User: What chemical problem does the bacterial ribosomal silencing factor RsfS pose for a nanobody?

Reply: The site mixes aromatic and aliphatic side chains with charged ones, so a binder must cover greasy surface without burying charges unpartnered. All structures and binding effects here are model predictions, not experimental findings.

User: These are the sequences, numbered sequentially along each chain, without antibody numbering.

Target: MTNLSQAQQSVASPPPSASDLQLAEAGKLHALVMQSLDDDQAQEVVSIPLAGKSNIADFMVIASGRSTRQVASMAQKLAERIKEAGGSARIEGLTNADWVLIDAGDVIVHLFRPEVRSFYNLERMWAFGDAPEAPNA

Starting nanobody: QVQLVESGGGLVRTGGSLRLSCAASGSISSLSIMKWYRQAPGLQREWIATILNPRLIKYASSVEGRFTGSRENEETVYLYLNNLEPEDTAVYYCEVVGGRYGERYWGQGTQVTVSS

In silico complex, binder last:
């Protein structure tokens, strides 16, 4: 059991770490996300820039995995790789892994089983905004 | 299975504000998309906002800048209605799209009436 109060913050504020600076740039985080998905053989990867003043993320990335196991594995590996690069990521949806969201701040990633992806149709919903899709009952 | 309960509607004067809430209950599931719609008398249902997570919300141009959505958790979203005008008078509905097959569920709606 280590008690950090003994160290008393013996140095001045550290400078921003190299990892913090790398991940402060949305383009670098986006590239890491795209590489991670490529490394894990994600299918049908789509990247949507989120332009506009009301959006707090810069990109939404949507991809498919061949099984719930692959979807979960890709999500976990992506979060690990982001953490190793000094960022943070929150994963939601791992229990069923039909749809998993990875929130990495400037980049938000959605991983789907293909049939689940077609039911939700996030690309169309987001691209067209207020143009509702006909229900698939 | 999934039950949606909207609340927070009421009568308000022009320029006023309301907070609508939508609570989903039922089975714990994977992620869901929560949406707000409204329907004025005699008109078709109009999409207002889509909420995927706390930081990813899209608004219809008709309400941009006046309405603000938020997501409290997997089961609860809010819609803050500001600077209300009589044209905002409608029944406001929450829809959830979720579950294994992207099932769509709607609540009963909450009435918003804006008087001049």
């Amino acid at each position: 059991m280590t008690n950090l109060s003994q160290a008393q913050q013996s140095v001045a504020s550290p400078p921003p770490s190299a990892s913090d600076l790398q991940l402060a740039e949305a383009g670098k985080l986006h590239a890491l996300v795209m590489q991670s998905l490529d490394d894990d053989q994600a299918q049908e990867v789509v990247s949507i820039p989120l332009a506009g003043k009301s959006n707090i993320a810069d990109f939404m990335v949507i991809a498919s995995g061949r099984s719930t196991r692959q979807v979960a594995s890709m999500a976990q590996k992506l979060a690990e790789r982001i953490k190793e690069a000094g960022g943070s990521a929150r994963i939601e949806g791992l229990t069923n892994a039909d749809w998993v969201l990875i929130d990495a701040g400037d980049v938000i990633v959605h991983l789907f089983r293909p049939e689940v992806r077609s039911f939700y149709n996030l690309e169309r919903m987001w691209a067209f905004g207020d143009a509702p899709e006909a229900p698939n009952a | 299975q999934v039950q949606l309960v909207e609340s927070g509607g009421g009568l308000v004067r022009t320029g006023g504000s309301l907070r609508l809430s939508c609570a989903a209950s039922g089975s714990i599931s994977s992620l869901s998309i929560m949406k707000w719609y409204r329907q004025a008398p005699g008109l078709q249902r109009e999409w207002i906002a889509t909420i995927l997570n706390p930081r990813l919300i899209k608004y219809a141009s008709s309400v941009e800048g006046r309405f603000t959505g938020s997501r409290e958790n997997e089961e609860t979203v809010y819609l803050y209605l500001n600077n209300l005008e009589p044209e905002d008078t409608a029944v406001y509905y929450c829809e959830v799209v979720g579950g294994r097959y992207g099932e769509r569920y709607w609540g009963q709606g909450t009435q918003v009436t804006v008087s001049s």

Swaps are in the nanobody, and each mutant is compared with the parent sequence, the best so far. What does N to T at position 53, in CDR2, do?

Reply: It is predicted to be neutral. Both small polar side chains rest against target L101, and the parent sequence stays.

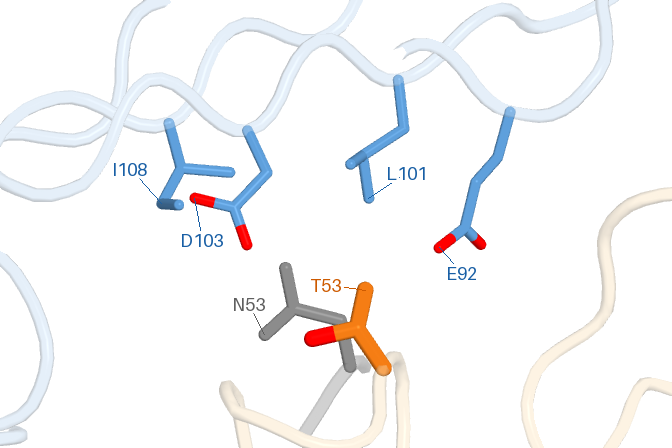
N to T at position 53 near target L101, with the old side chain gray, the new orange and target residues blue. Here and below, any dashes link polar atoms that lie close in one sampled model; the text counts only contacts that most of the models share.

User: And P to E at position 54, next door?

Reply: That is predicted to improve binding, and it is kept. Proline had no consistent partner, whereas glutamate pairs with target R90, which plausibly outweighs the like charge of target E92 nearby. Binder N53 also gains a hydrogen bond to E92.

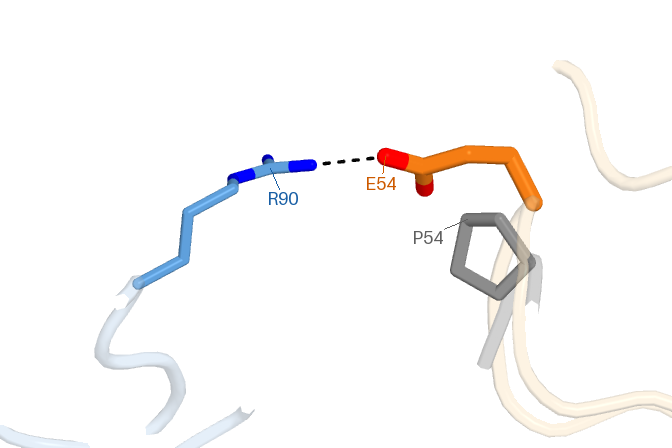
P to E at position 54, with target R90.

User: What about R to V at position 55?

Reply: A large predicted loss, with no reliable pose for the mutant. Arginine forms a salt bridge with target D103 and hydrogen bonds to the backbone of target I56 and G105. A valine side chain can do neither.

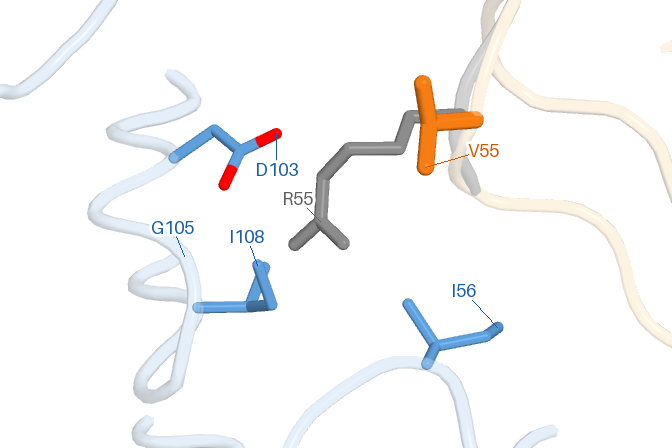
R to V at position 55, overlaid on the parent pose, with target I56, D103 and G105.

User: In CDR3, G to I at position 99?

Reply: It is predicted to be deleterious. Isoleucine touches target D98, V116 and Y120, but glycine's backbone hydrogen bond to Y120 passes to binder V97, and binder Y101 leaves target F119. The added bulk probably displaces the loop.

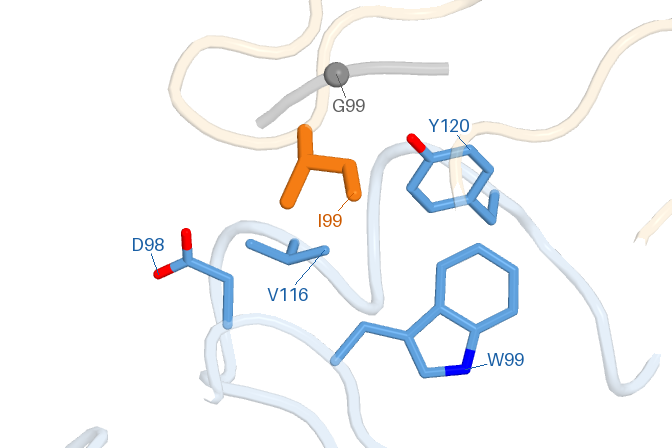
G to I at position 99, with target D98, V116 and Y120.

User: G to P at position 99?

Reply: This is predicted to impair binding severely. Proline meets target W99, but the Y120 hydrogen bond disappears and the nanobody shifts. Both swaps suggest that this spot needs glycine's small size and flexible backbone.

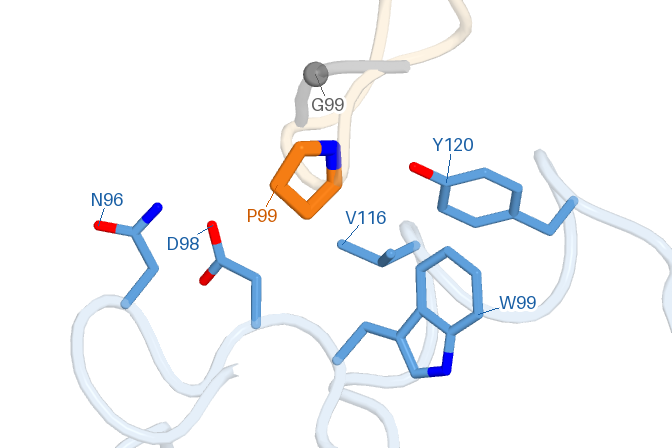
G to P at position 99, with target W99 and Y120.

User: What of S to N at position 32, in CDR1, with K to F at position 58, in CDR2?

Reply: The pair is predicted to be beneficial and is carried forward. Residue 32 only grazes target W99 either way. Lysine lay against target W126 and G129; in an adjusted pose, phenylalanine contacts target S54, I56, M60, M125 and W126. That largely greasy patch should suit a ring, though neither swap is tested alone.

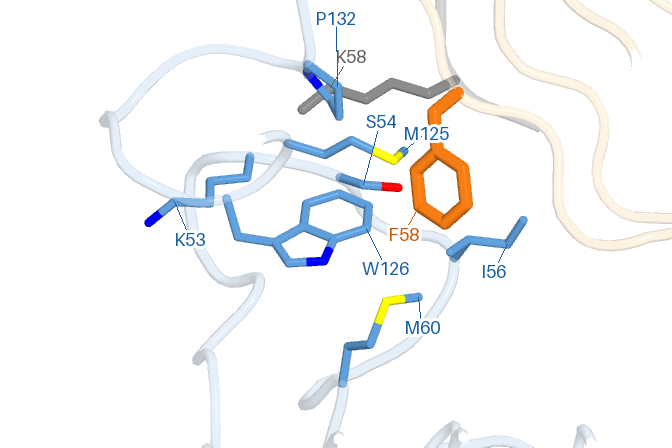
K to F at position 58, with target I56, M60, M125 and W126.

User: Y to N at position 59, with Y to R at position 101?

Reply: A predicted loss. Residue 59 has no stable target contact before or after. Arginine still meets target F119, perhaps less snugly than tyrosine, and binder E54 loses its salt bridge. The cause could lie with either swap.

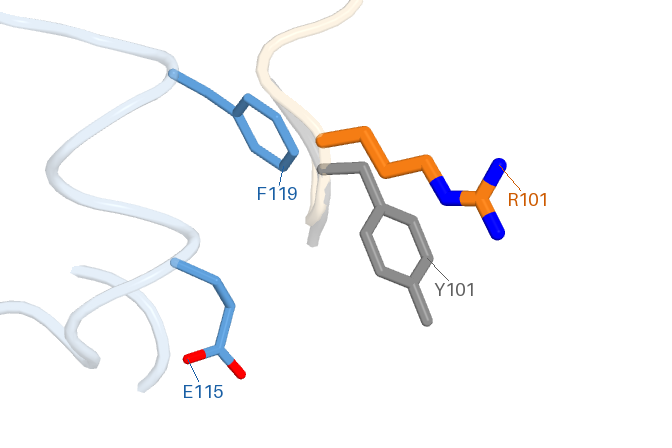
Y to R at position 101, with target E115 and F119.

User: G to F at position 102?

Reply: It is predicted to impair binding. Glycine hardly touched the target, while the ring reaches target V116 and F119. However, binder Y101 loses F119 and binder G99 its hydrogen bond, so the new packing seems to displace better contacts.

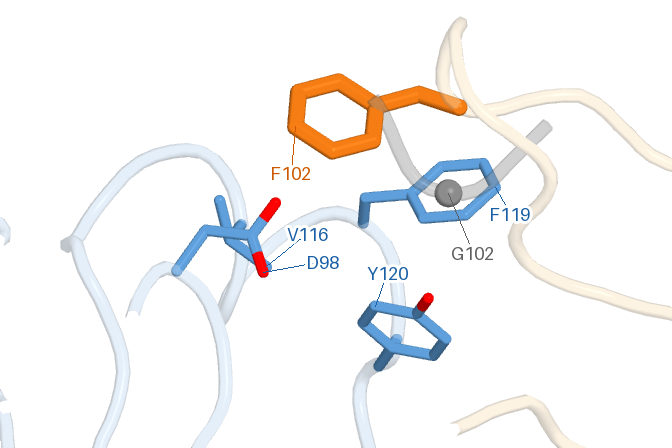
G to F at position 102, with target V116, F119 and Y120.

User: Suppose we combine N to T at position 53, G to H at position 98 and R to K at position 100?

Reply: That gives a predicted gain and becomes the parent sequence. Threonine trades a hydrogen bond with target E92 for packing on target L101. Residue 98 still only brushes target Y120, and lysine adds contact with target D98 while remaining near the positive R113.

As the pose moves, binder L52 gains target W99 and L101, and binder E54 loses its salt bridge. No single swap can take the credit, and threonine alone was neutral earlier.

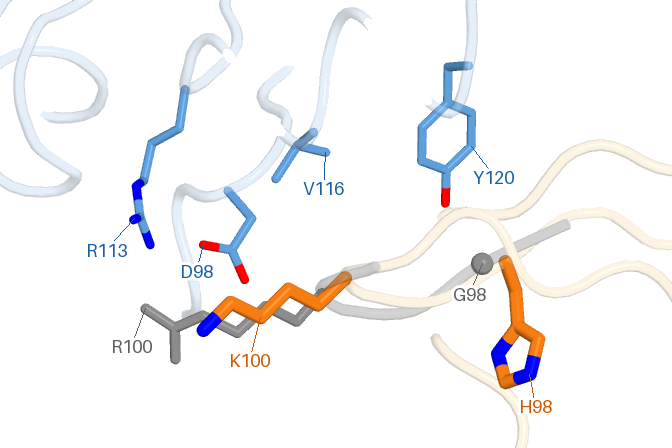
G to H at position 98 and R to K at position 100, with target D98, R113 and Y120.

User: L to Y at position 31, Y to T at position 101 and R to K at position 104?

Reply: Together they are predicted to be strongly deleterious, leaving no dependable pose. Leucine fitted against target E92, G93, W99 and L101, and tyrosine covered target F119, whereas arginine merely skimmed target E133. Crowding at 31 or lost cover at 101 could be responsible.

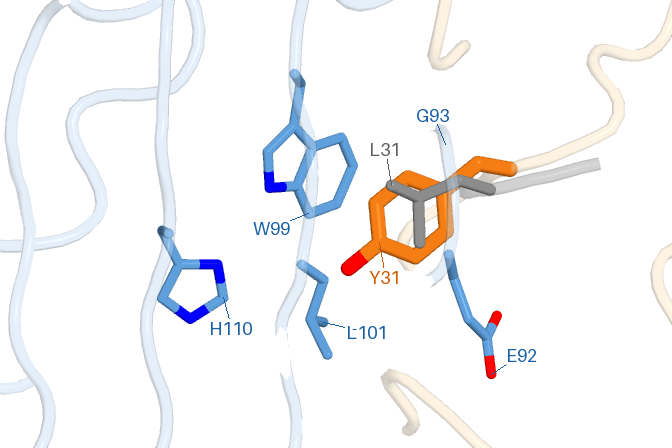
L to Y at position 31, overlaid on the parent pose, with target E92, G93, W99 and L101.

User: K to I at position 100, with Y to M at position 101?

Reply: The predicted loss is large. The new side chains still touch target D98 and F119 respectively, but the nanobody shifts and binder L52 and L56 both leave target L101. The local contacts alone do not explain it.

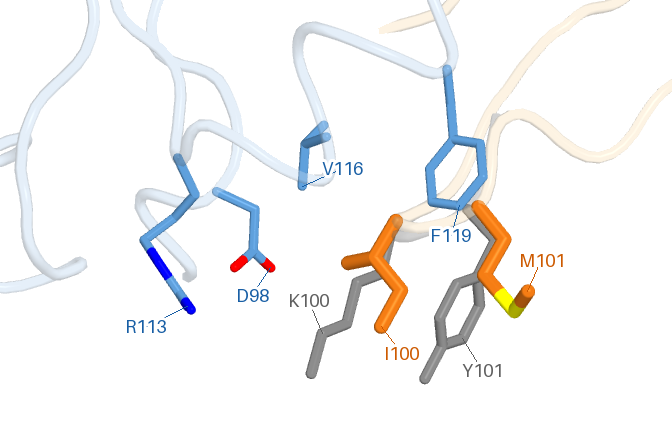
K to I at position 100 and Y to M at position 101, with target D98 and F119.

User: L to H at position 52, with R to Y at position 55?

Reply: They are predicted to impair binding greatly. Histidine meets target H110 instead of W99 and L101. Tyrosine lies against target I56 and D103 without arginine's salt bridge or hydrogen bonds. As with valine, losing that network probably matters.

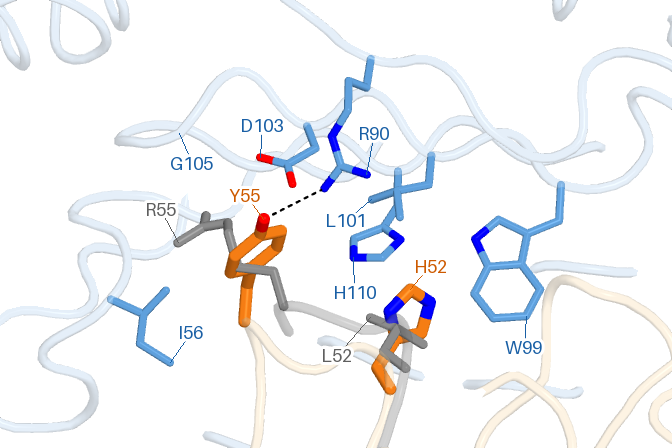
L to H at position 52 and R to Y at position 55, with target W99, L101, D103 and H110.

User: L to Q at position 56, with F to K at position 58?

Reply: This mutant is predicted to be deleterious. Glutamine hydrogen bonds to target H110 but gives up leucine's contact with target L101. Lysine bonds to the backbone of target G129 but leaves target S54 and I56. Polar bonds apparently compensate poorly for greasy packing here.

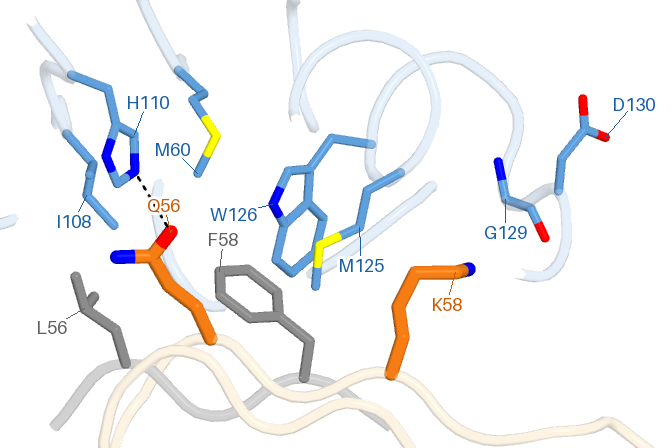
L to Q at position 56 and F to K at position 58, with target H110, W126 and G129.

User: L to Y at position 56, Y to H at position 101 and R to F at position 104?

Reply: A large predicted loss. Tyrosine hydrogen bonds to target D103 and G105, while binder R55 loses both its bonds to the target backbone, suggesting competition. Histidine keeps target F119, and phenylalanine finds no lasting partner. Their separate effects are unknown.

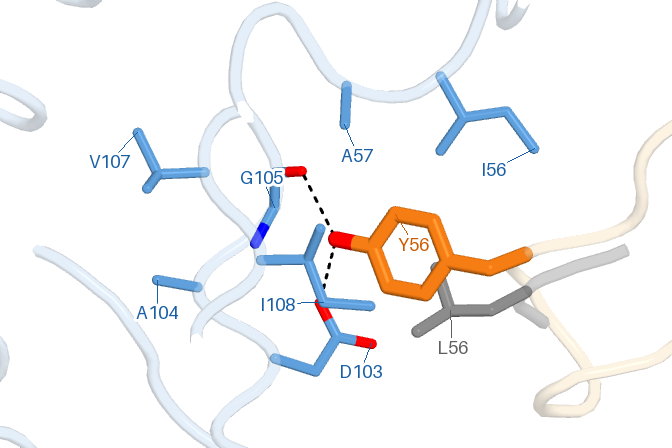
L to Y at position 56, with target I56, D103 and G105.

User: And L to H at position 56 alone?

Reply: It is predicted to be strongly deleterious. Histidine hydrogen bonds to target D103 but loses target L101, and binder R55 loses its bond to target G105. Every replacement at 56 gives up L101, suggesting that leucine's nonpolar fit matters.

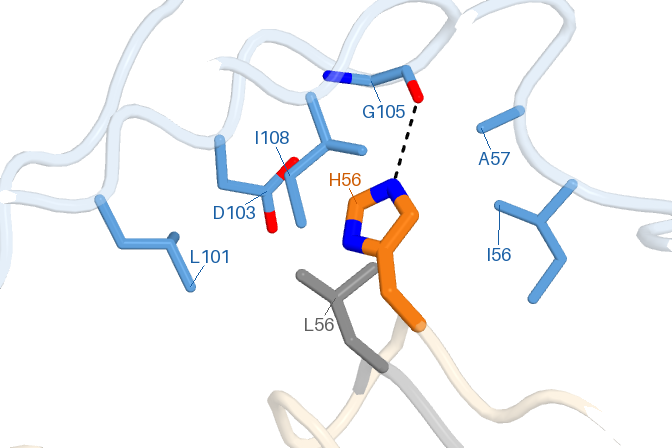
L to H at position 56, with target L101, D103 and G105.

User: Which design is best overall?

Reply: The one carrying N32, T53, E54, F58, H98 and K100. It has a confidently modelled interface and a large predicted gain over the start.

Final nanobody: QVQLVESGGGLVRTGGSLRLSCAASGSISSLNIMKWYRQAPGLQREWIATILTERLIFYASSVEGRFTGSRENEETVYLYLNNLEPEDTAVYYCEVVHGKYGERYWGQGTQVTVSS

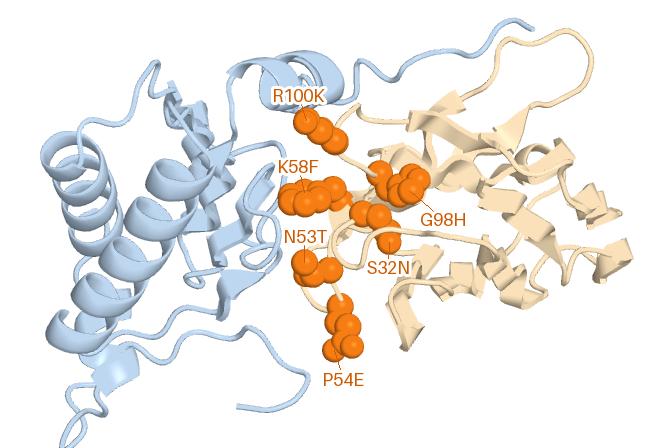
The final complex, with the target pale blue, the nanobody pale orange and changed side chains as orange spheres.

User: So what does this target want from a binder?

Reply: The predictions favor arginine at 55, engaging target D103 and nearby backbone, and leucine at 56, against target I56, L101 and I108. In CDR3, they favor glycine at 99, bonding to target Y120, and glycine at 102.

With support only from combined swaps, they also favor leucines at 31 and 52 over target W99 and L101, phenylalanine at 58 by target W126, and tyrosine at 101 on target F119. Glutamate at 54 brings a predicted gain, though its salt bridge is absent from the final model.

They disfavor polar replacements at 56, bulk or proline at 99, a ring at 102, and new contacts that cost R55 its hydrogen bonds.